# Substitutions in a minibinder against a LytTR family protein

The target was a LytTR family DNA-binding domain-containing protein from Agathobacter sp.

Target sequence: MPYNDIMYIEKNGHDVILHTTSNVFVERISLNEISKRLPVFFIRAHKSYIVNINKVLSLRINELFLPNNVTIPVSRSYLTNIKKKLLEIAR

Starting binder sequence: MEEFFDLFERHMDAETREEVAAVTRDILRVFRDFMAENPEAFEGLGGEEAAEGVAEALENFDPDDEEDYRRLQAAFNRLLLIMRRVFRRLR

Folding the sequences together gives this model.
């Protein structure tokens, strides 16, 4: 599965749910462990979410907006890094 | 071009819906000016339609109305995607 097709990854108990543009996949692995396998354009946004920064449309009032009306909350501890990455991509 | 990036950063830093709308108005102005100055860079991208969508979403905008806010977000996201494509053409 091409990594760039994944929009975001969500914690679901002992599993993660990989949300792609067309399908949903489930893997028995933690967010911390799958994070080690992901390309650098996957950024932690929340204790429960990792996002593909290339799929992010915008950040407004501590929420990331992605295609298909998906919104992902951003925890305060991750906010500065996400803003930095979005500015880098925009330039 | 630098004015757009300054406004983009201010948009991400906005803490209220009133601030989001205010900065979006400034972004719309800069977007229209840039489109007039760089018509070839916008060829085929639907810039006029995106600008009008944002203008309509800002008309009589009520920050406490969830539907108004969702319309503004959707319109702005379309405009932002066009700007990203324009900047790639100009690099």
């Amino acid at each position: 599965m091409p990594y760039n097709d994944i929009m975001y990854i969500e914690k679901n108990g002992h599993d993660v749910i990989l949300h792609t543009t067309s399908n949903v996949f489930v893997e028995r692995i933690s967010l911390n462990e799958i994070s080690k396998r992901l390309p650098v354009f996957f950024i932690r946004a929340h204790k429960s979410y990792i996002v593909n920064i290339n799929k992010v449309l915008s950040l407004r009032i501590n929420e990331l907006f992605l295609p298909n009306n998906v919104t992902i909350p951003v925890s305060r501890s991750y906010l500065t890094n996400i803003k930095k990455k979005l500015l880098e991509i925009a330039r | 071009m630098e004015e757009f990036f300054d406004l983009f950063e201010r948009h991400m830093d906005a803490e209220t819906r009133e601030e989001v709308a205010a900065v979006t108005r400034d972004i719309l102005r800069v977007f229209r000016d840039f489109m007039a100055e760089n018509p070839e860079a916008f060829e085929g991208l639907g810039g006029e339609e995106a600008a009008e969508g944002v203008a309509e979403a800002l008309e009589n905008f009520d920050p406490d109305d969830e539907e108004d806010y969702r319309r503004l977000q959707a319109a702005f996201n379309r405009l932002l995607l066009i700007m990203r494509r324009v900047f790639r053409r100009l690099r």

No experiment stands behind these structures or binding outcomes; all are computed predictions.

1. The first mutant carried Gln73→Ala in helix 4 of the binder, where the glutamine had rested against target Arg60 and Phe65. Predicted binding improved, and this mutant became the parent, the design on which further substitutions were made. Ala73 kept only the Phe65 contact, while binder Arg17 and Tyr69 now met target Ile61. A smaller side chain may have let the surrounding surfaces settle closer together.

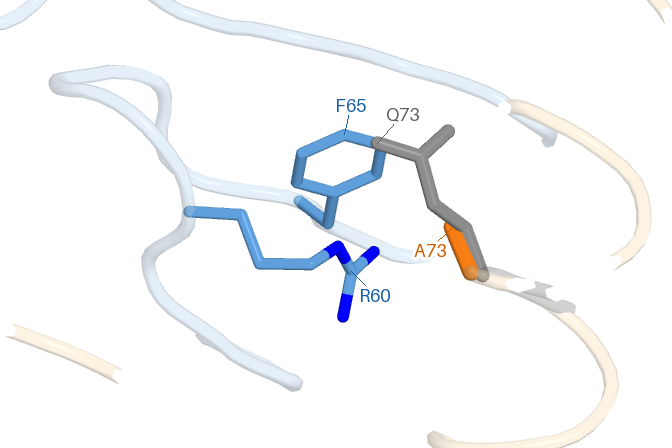
Gln73→Ala beside target Arg60 and Phe65, with the old side chain in gray, the new one in orange and target residues in blue. The close-ups each come from a single predicted structure, whose polar contacts are dashed; only those that persist from model to model count as bonds in the text.

2. Met12→Tyr/Asp13→Ile/Thr16→Met/Leu80→Trp came next. Binder Met12 had nestled among target Leu59, Leu86 and Leu87, and Asp13 had formed a salt bridge with target Lys83. Thr16 had only grazed target Ile61, and Leu80 target Leu57 and Ser58. Modelled binding deteriorated sharply versus the parent, which was kept. No reliable arrangement of the complex emerged. Crowding among the leucines and loss of the charge pair were both plausible causes, but could not be separated.

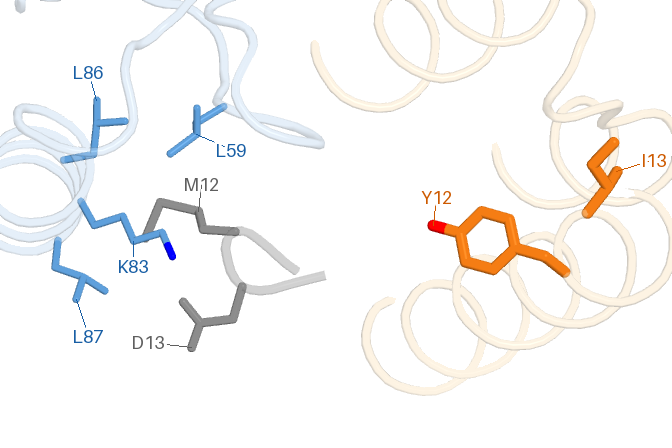
Met12→Tyr/Asp13→Ile laid onto the parent's pose, with target Leu59, Lys83, Leu86 and Leu87.

3. The binder was modified through Met12→Leu/Arg17→Asn/Val20→Met/Arg70→Leu. Met12 had occupied the target's leucine patch, Arg17 and Val20 in helix 2 had leaned on target Ile61, and Arg70 had brushed target Phe65 and Thr71. Predicted affinity fell steeply, and the mutant was discarded. Its position on the target was uncertain. Leucine and methionine preserved the nonpolar character of positions 12 and 20, so shape may have mattered, although removing the arginines could also have been responsible.

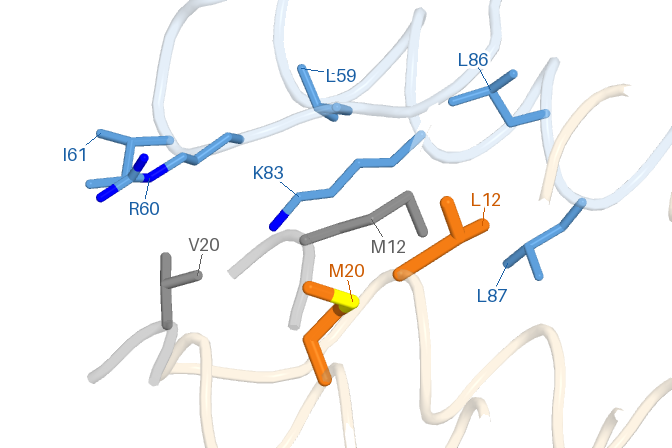
Met12→Leu/Val20→Met with target Leu59, Arg60, Ile61, Lys83, Leu86 and Leu87.

4. Arg17→Lys exchanged one positive side chain for another where helix 2 touched target Ile61. In this mutant, the computed association with the target was about as strong as in the parent, so Arg17 stayed. The lysine barely reached Ile61, which suggested that close packing from this position contributed little.

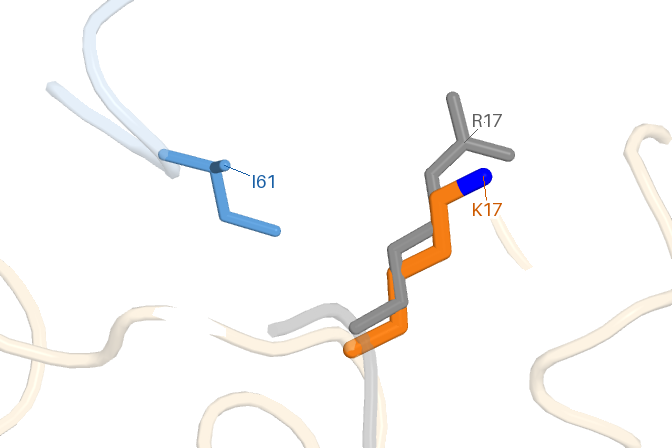
Arg17→Lys near target Ile61.

5. Phe8→Tyr added a hydroxyl to a helix 1 ring that had lain against target Leu87 and Ala90. The model suggested that this left affinity higher than before, and the mutant became the parent. Tyr8 kept the same partners, while binder Arg17 and Tyr69 ceased to pack against target Ile61. Tyrosine can preserve a nonpolar ring contact while offering a polar tip to water, but the contacts themselves did not explain the gain.

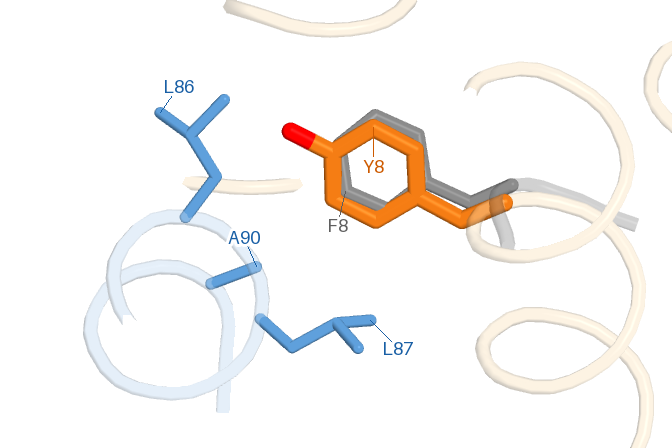
Phe8→Tyr with target Leu86, Leu87 and Ala90.

6. Phe87→Thr replaced a large ring late in the binder's helix 4 that had only skimmed target Ala90. The mutant's predicted grip neither tightened nor loosened appreciably, and the parent was retained. Thr87 made glancing contact with target Ala90 and Arg91. Since such different side chains fared alike, this position probably lay at the margin of the interface.

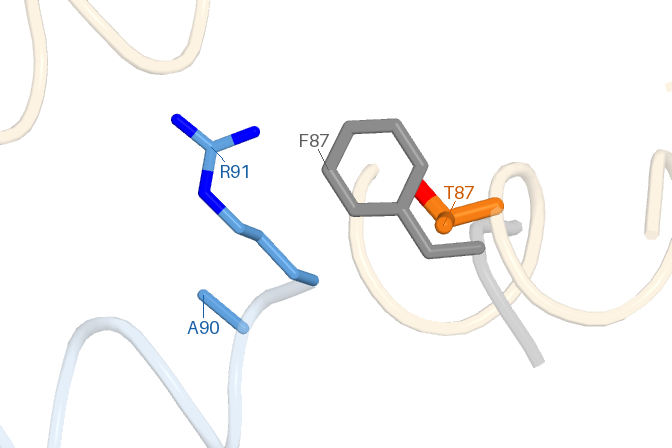
Phe87→Thr near target Ala90 and Arg91.

7. The next mutant combined Phe5→Tyr/Glu15→Asp/Arg84→Tyr/Phe87→His. Binder Phe5 had pressed against target Ala90 and Arg91, and Arg84 had hydrogen-bonded to the backbone of target Val56. Glu15 and Phe87 had lightly touched target Ile61 and Ala90, respectively. Predicted binding worsened greatly, and none of the substitutions was kept. Without a dependable pose, the cause remained open, though positions 5 and 84 had the most contact to lose.

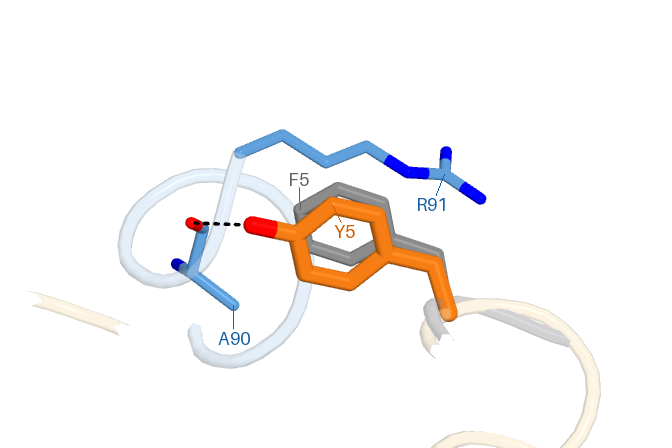
Phe5→Tyr with target Ala90 and Arg91.

8. Ile82→Val shortened a helix 4 residue that had no consistent contact with the target. Modelled binding held roughly steady versus the parent, which remained in place. The valine found no lasting partner on the target either, as might be expected for a conservative change outside the binding face.

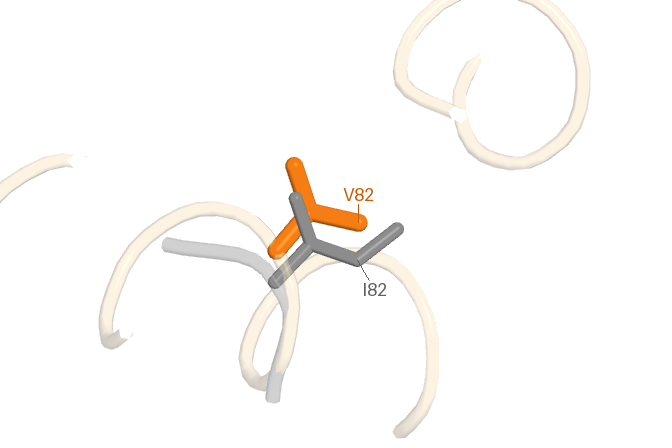
Ile82→Val, with no target residue near enough to be drawn.

9. With Tyr69→Val, the binder was altered at a helix 4 position that had just brushed target Arg60 and Ile61. Its computed affinity fell sharply, and the tyrosine was kept. The binder shifted on the target: Val69 and Ala73 packed against target Phe65, Glu15 met target Ile61, and Met12 formed a backbone-to-backbone hydrogen bond with that isoleucine. Meanwhile, binder Val20 left Ile61, and Asn77 lost its hydrogen bonds to target Ser58 and Arg60. The ring may have helped set the binder's orientation in a way that a short, branched valine could not.

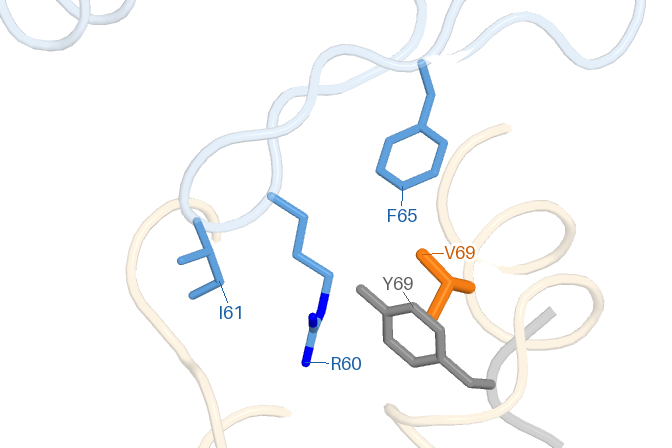
Tyr69→Val with target Arg60, Ile61 and Phe65.

10. Tyr69→His changed the same residue, at the fringe of target Arg60 and Ile61. In this mutant, the predicted interaction was about as strong as in the parent, and the substitution was not adopted. His69 touched the same residues just as lightly, while binder Arg17 settled against target Ile61 and Ala73 against target Phe65. Set beside the valine result, this suggested that a flat ring mattered more here than tyrosine's hydroxyl.

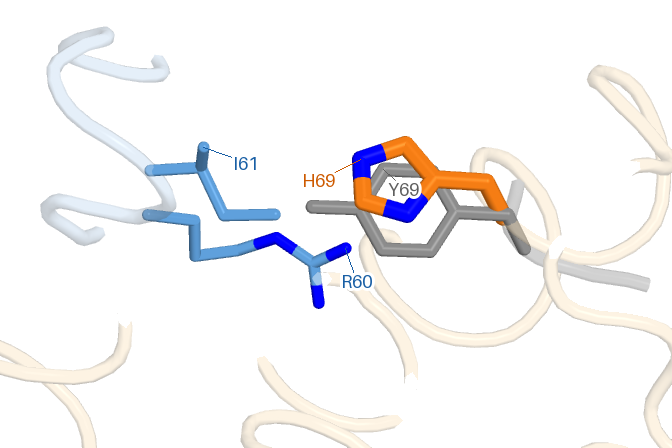
Tyr69→His near target Arg60 and Ile61.

11. Arg84→Gln put a shorter, neutral side chain in place of the binder arginine that had hydrogen-bonded to the backbone of target Val56. The model suggested that affinity stayed about where it was, and the parent was unchanged. Gln84 lost that bond and merely grazed target Ala90. The bond was apparently dispensable, perhaps because water could satisfy the same backbone group.

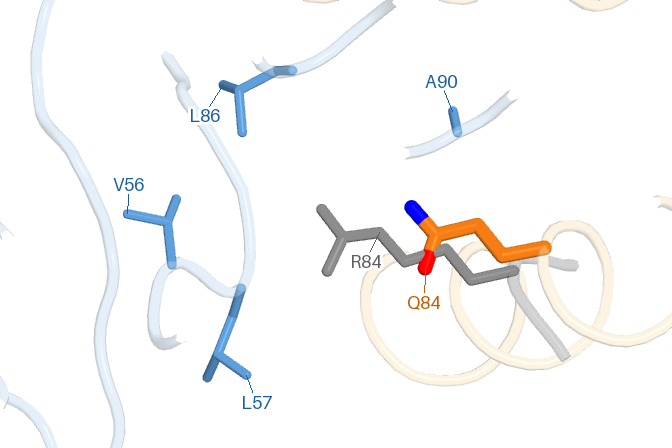
Arg84→Gln with target Val56, Leu57, Leu86 and Ala90.

12. Asn77→Asp introduced a negative charge into helix 4 with almost no change of shape. The asparagine had sat against target Leu57 and hydrogen-bonded to target Ser58 and Arg60. The mutant's predicted grip loosened drastically, and it was set aside. No trustworthy pose was found. Although a nearby arginine might seem to invite an acid, stripping water from a carboxylate beside a leucine is costly, and that was a likely difficulty. Aspartate also lacks the amide's ability to donate hydrogen bonds.

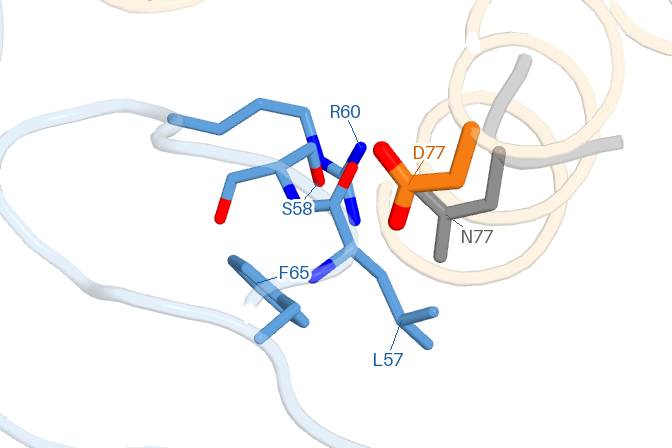
Asn77→Asp superimposed on the parent's pose, with target Leu57, Ser58, Arg60 and Phe65.

13. His11→Asn/Val20→Ile/Asn77→Asp/Arg84→Asp changed residues facing the target stretch from Val56 to Ile61. Along it, binder His11 had contacted Arg60, Val20 had met Ile61, Asn77 had engaged Leu57, Ser58 and Arg60, and Arg84 had reached the Val56 backbone. Computed binding worsened severely, so the parent stood. The mutant could not be placed with confidence. Asn77→Asp had produced such a loss alone, so little could be learned about its companions.

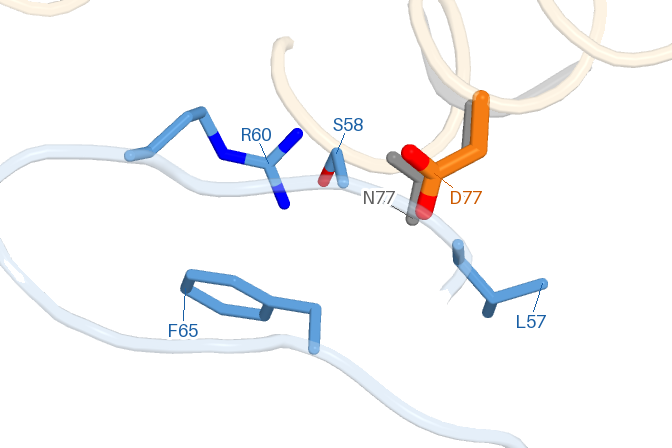
Asn77→Asp from this combined mutant, laid onto the parent's pose beside target Leu57, Ser58, Arg60 and Phe65.

14. Thr16→Phe/Tyr69→Met/Arg84→Tyr/Arg91→Gln followed. Binder Thr16 had skimmed target Ile61, and Tyr69 both Arg60 and Ile61. Binder Arg84 and Arg91 had hydrogen-bonded to the backbone of target Val56 and of the target's own Arg91, respectively. Predicted binding deteriorated greatly versus the parent, and the mutant was dropped. Its contacts could not be reliably assigned. Losing the ring at position 69 was one candidate explanation, given the valine result, but the other substitutions may have contributed.

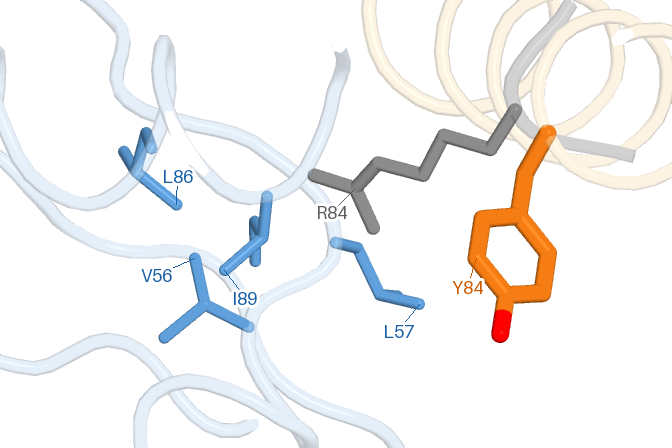
Arg84→Tyr overlaid on the parent's pose, with target Val56, Leu57, Leu86 and Ile89.

15. The binder was next modified through Phe5→Met/Asn60→Gly/Ala74→Pro/Asn77→Ser. Phe5 had lain against target Ala90 and Arg91, and Asn77 had touched target Leu57 while hydrogen-bonding to Ser58 and Arg60. Neither binder Asn60, in a loop, nor Ala74, in helix 4, had a regular partner on the target. Predicted affinity rose substantially, and this mutant became the parent. Met5 kept the old contacts and added target Leu87. Pro74 and Ser77 both rested on target Leu57, although the asparagine's hydrogen bonds were gone. Binder Tyr8 also reached target Leu86, and Tyr69 gained packing and a backbone hydrogen bond with target Arg60. Broader nonpolar contact may have outweighed the lost bonds, but no single substitution could be credited.

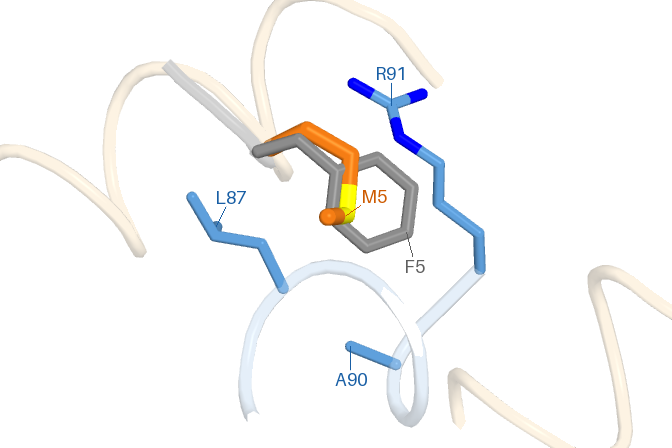
Phe5→Met with target Leu87, Ala90 and Arg91.

16. Tyr8→Trp/Glu9→Tyr/Asp13→Gln/Glu15→Trp altered helix 1 and the following loop. Binder Tyr8 had covered target Leu86, Leu87 and Ala90, and Glu9 had also touched Leu87. Asp13 had paired with target Lys83, while Glu15 had grazed target Ile61. The mutant's modelled binding was far weaker than the parent's, and it was not carried forward. No convincing complex was obtained. The larger rings may have crowded the target helix, and removing the acidic side chains would have cost the salt bridge and changed the local charge.

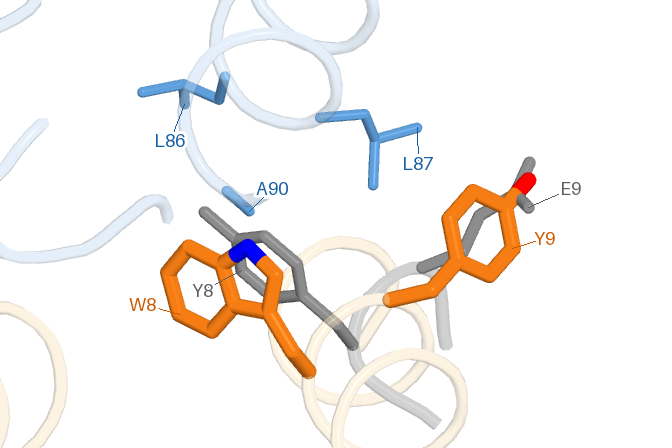
Tyr8→Trp/Glu9→Tyr with target Leu86, Leu87 and Ala90.

17. Another mutant carried Asp13→Trp/Ala14→Tyr/Tyr69→Arg/Arg88→Tyr. Binder Asp13 had formed the salt bridge to target Lys83, and Tyr69 had lain against target Arg60 and Phe65, with a backbone hydrogen bond to the former. Ala14 and Arg88 had faintly contacted target Ile61 and Ile89, respectively. The model suggested that affinity ended far lower than before, so the parent was kept. The pose was too uncertain to interpret. Placing a positive charge near target Arg60 and removing the partner of Lys83 were both possible causes.

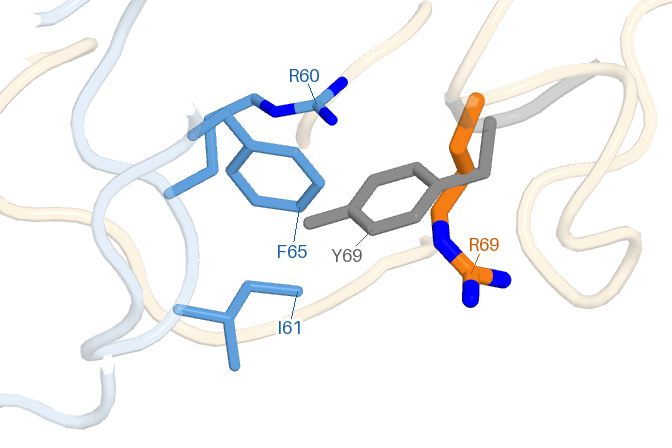
Tyr69→Arg laid onto the parent's pose, with target Arg60, Ile61 and Phe65.

18. Thr16→Ile/Tyr69→Met/Leu72→Ile/Phe76→Trp mainly changed helix 4. Binder Tyr69 had engaged target Arg60 and Phe65, and Phe76 had rested on target Ser58. Thr16 had scarcely reached target Ile61, and Leu72 target Arg60. The mutant's predicted grip loosened greatly, and the parent remained. Again there was no reliable pose. The result fitted a preference for a ring at position 69, though the added bulk of Trp76 or the branched isoleucines might equally have disturbed the fit.

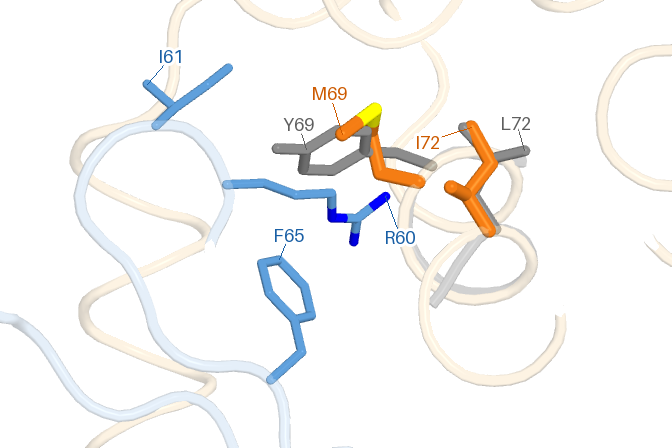
Tyr69→Met/Leu72→Ile superimposed on the parent's pose, with target Arg60, Ile61 and Phe65.

The best design overall was mutant 15, which differed from the start by Phe5→Met/Phe8→Tyr/Asn60→Gly/Gln73→Ala/Ala74→Pro/Asn77→Ser. It was predicted to bind far better than the starting binder, and its interface was modelled with confidence.

Final binder sequence: MEEFMDLYERHMDAETREEVAAVTRDILRVFRDFMAENPEAFEGLGGEEAAEGVAEALEGFDPDDEEDYRRLAPAFSRLLLIMRRVFRRLR

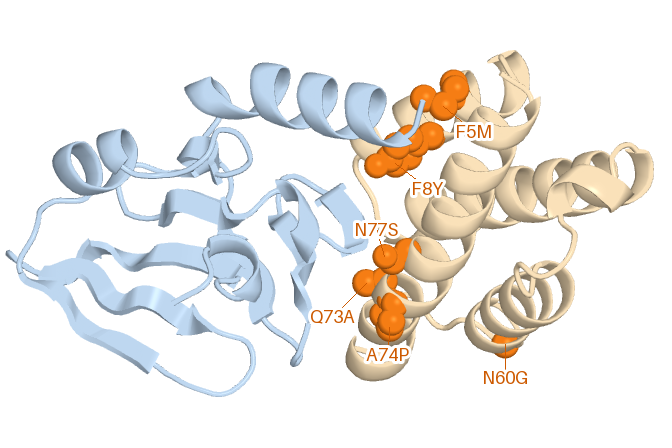
The whole final complex, with the target in pale blue, the binder in pale orange and side chains that differ from the start as orange spheres.

The predictions favored a binder that covered two largely nonpolar areas of the target. On the target helix bearing Leu86, Leu87 and Ala90, the best design placed flexible methionines at binder positions 5 and 12 and a ring at position 8, where tyrosine outperformed phenylalanine. Binder Glu9 added packing against Leu87, and an acidic Asp13 paired with target Lys83. Every mutant that altered Met12 or Asp13 fared much worse, although always alongside other substitutions.

Along the target strands bearing Leu57, Arg60 and Phe65, the predictions favored small, uncharged side chains on binder helix 4: Ala73, Pro74 and Ser77, of which only the alanine was tested alone. They also favored a ring at binder position 69. Binder His11 and Val20 completed the cover around target Arg60 and Ile61, and Phe76 lay over target Ser58. Binder positions 17, 82, 84 and 87 each tolerated the single substitution tried there. The clearest things to avoid were a negative charge at position 77 and a small, branched residue at position 69, while combinations that introduced several bulky side chains around the interface were also predicted to bind poorly.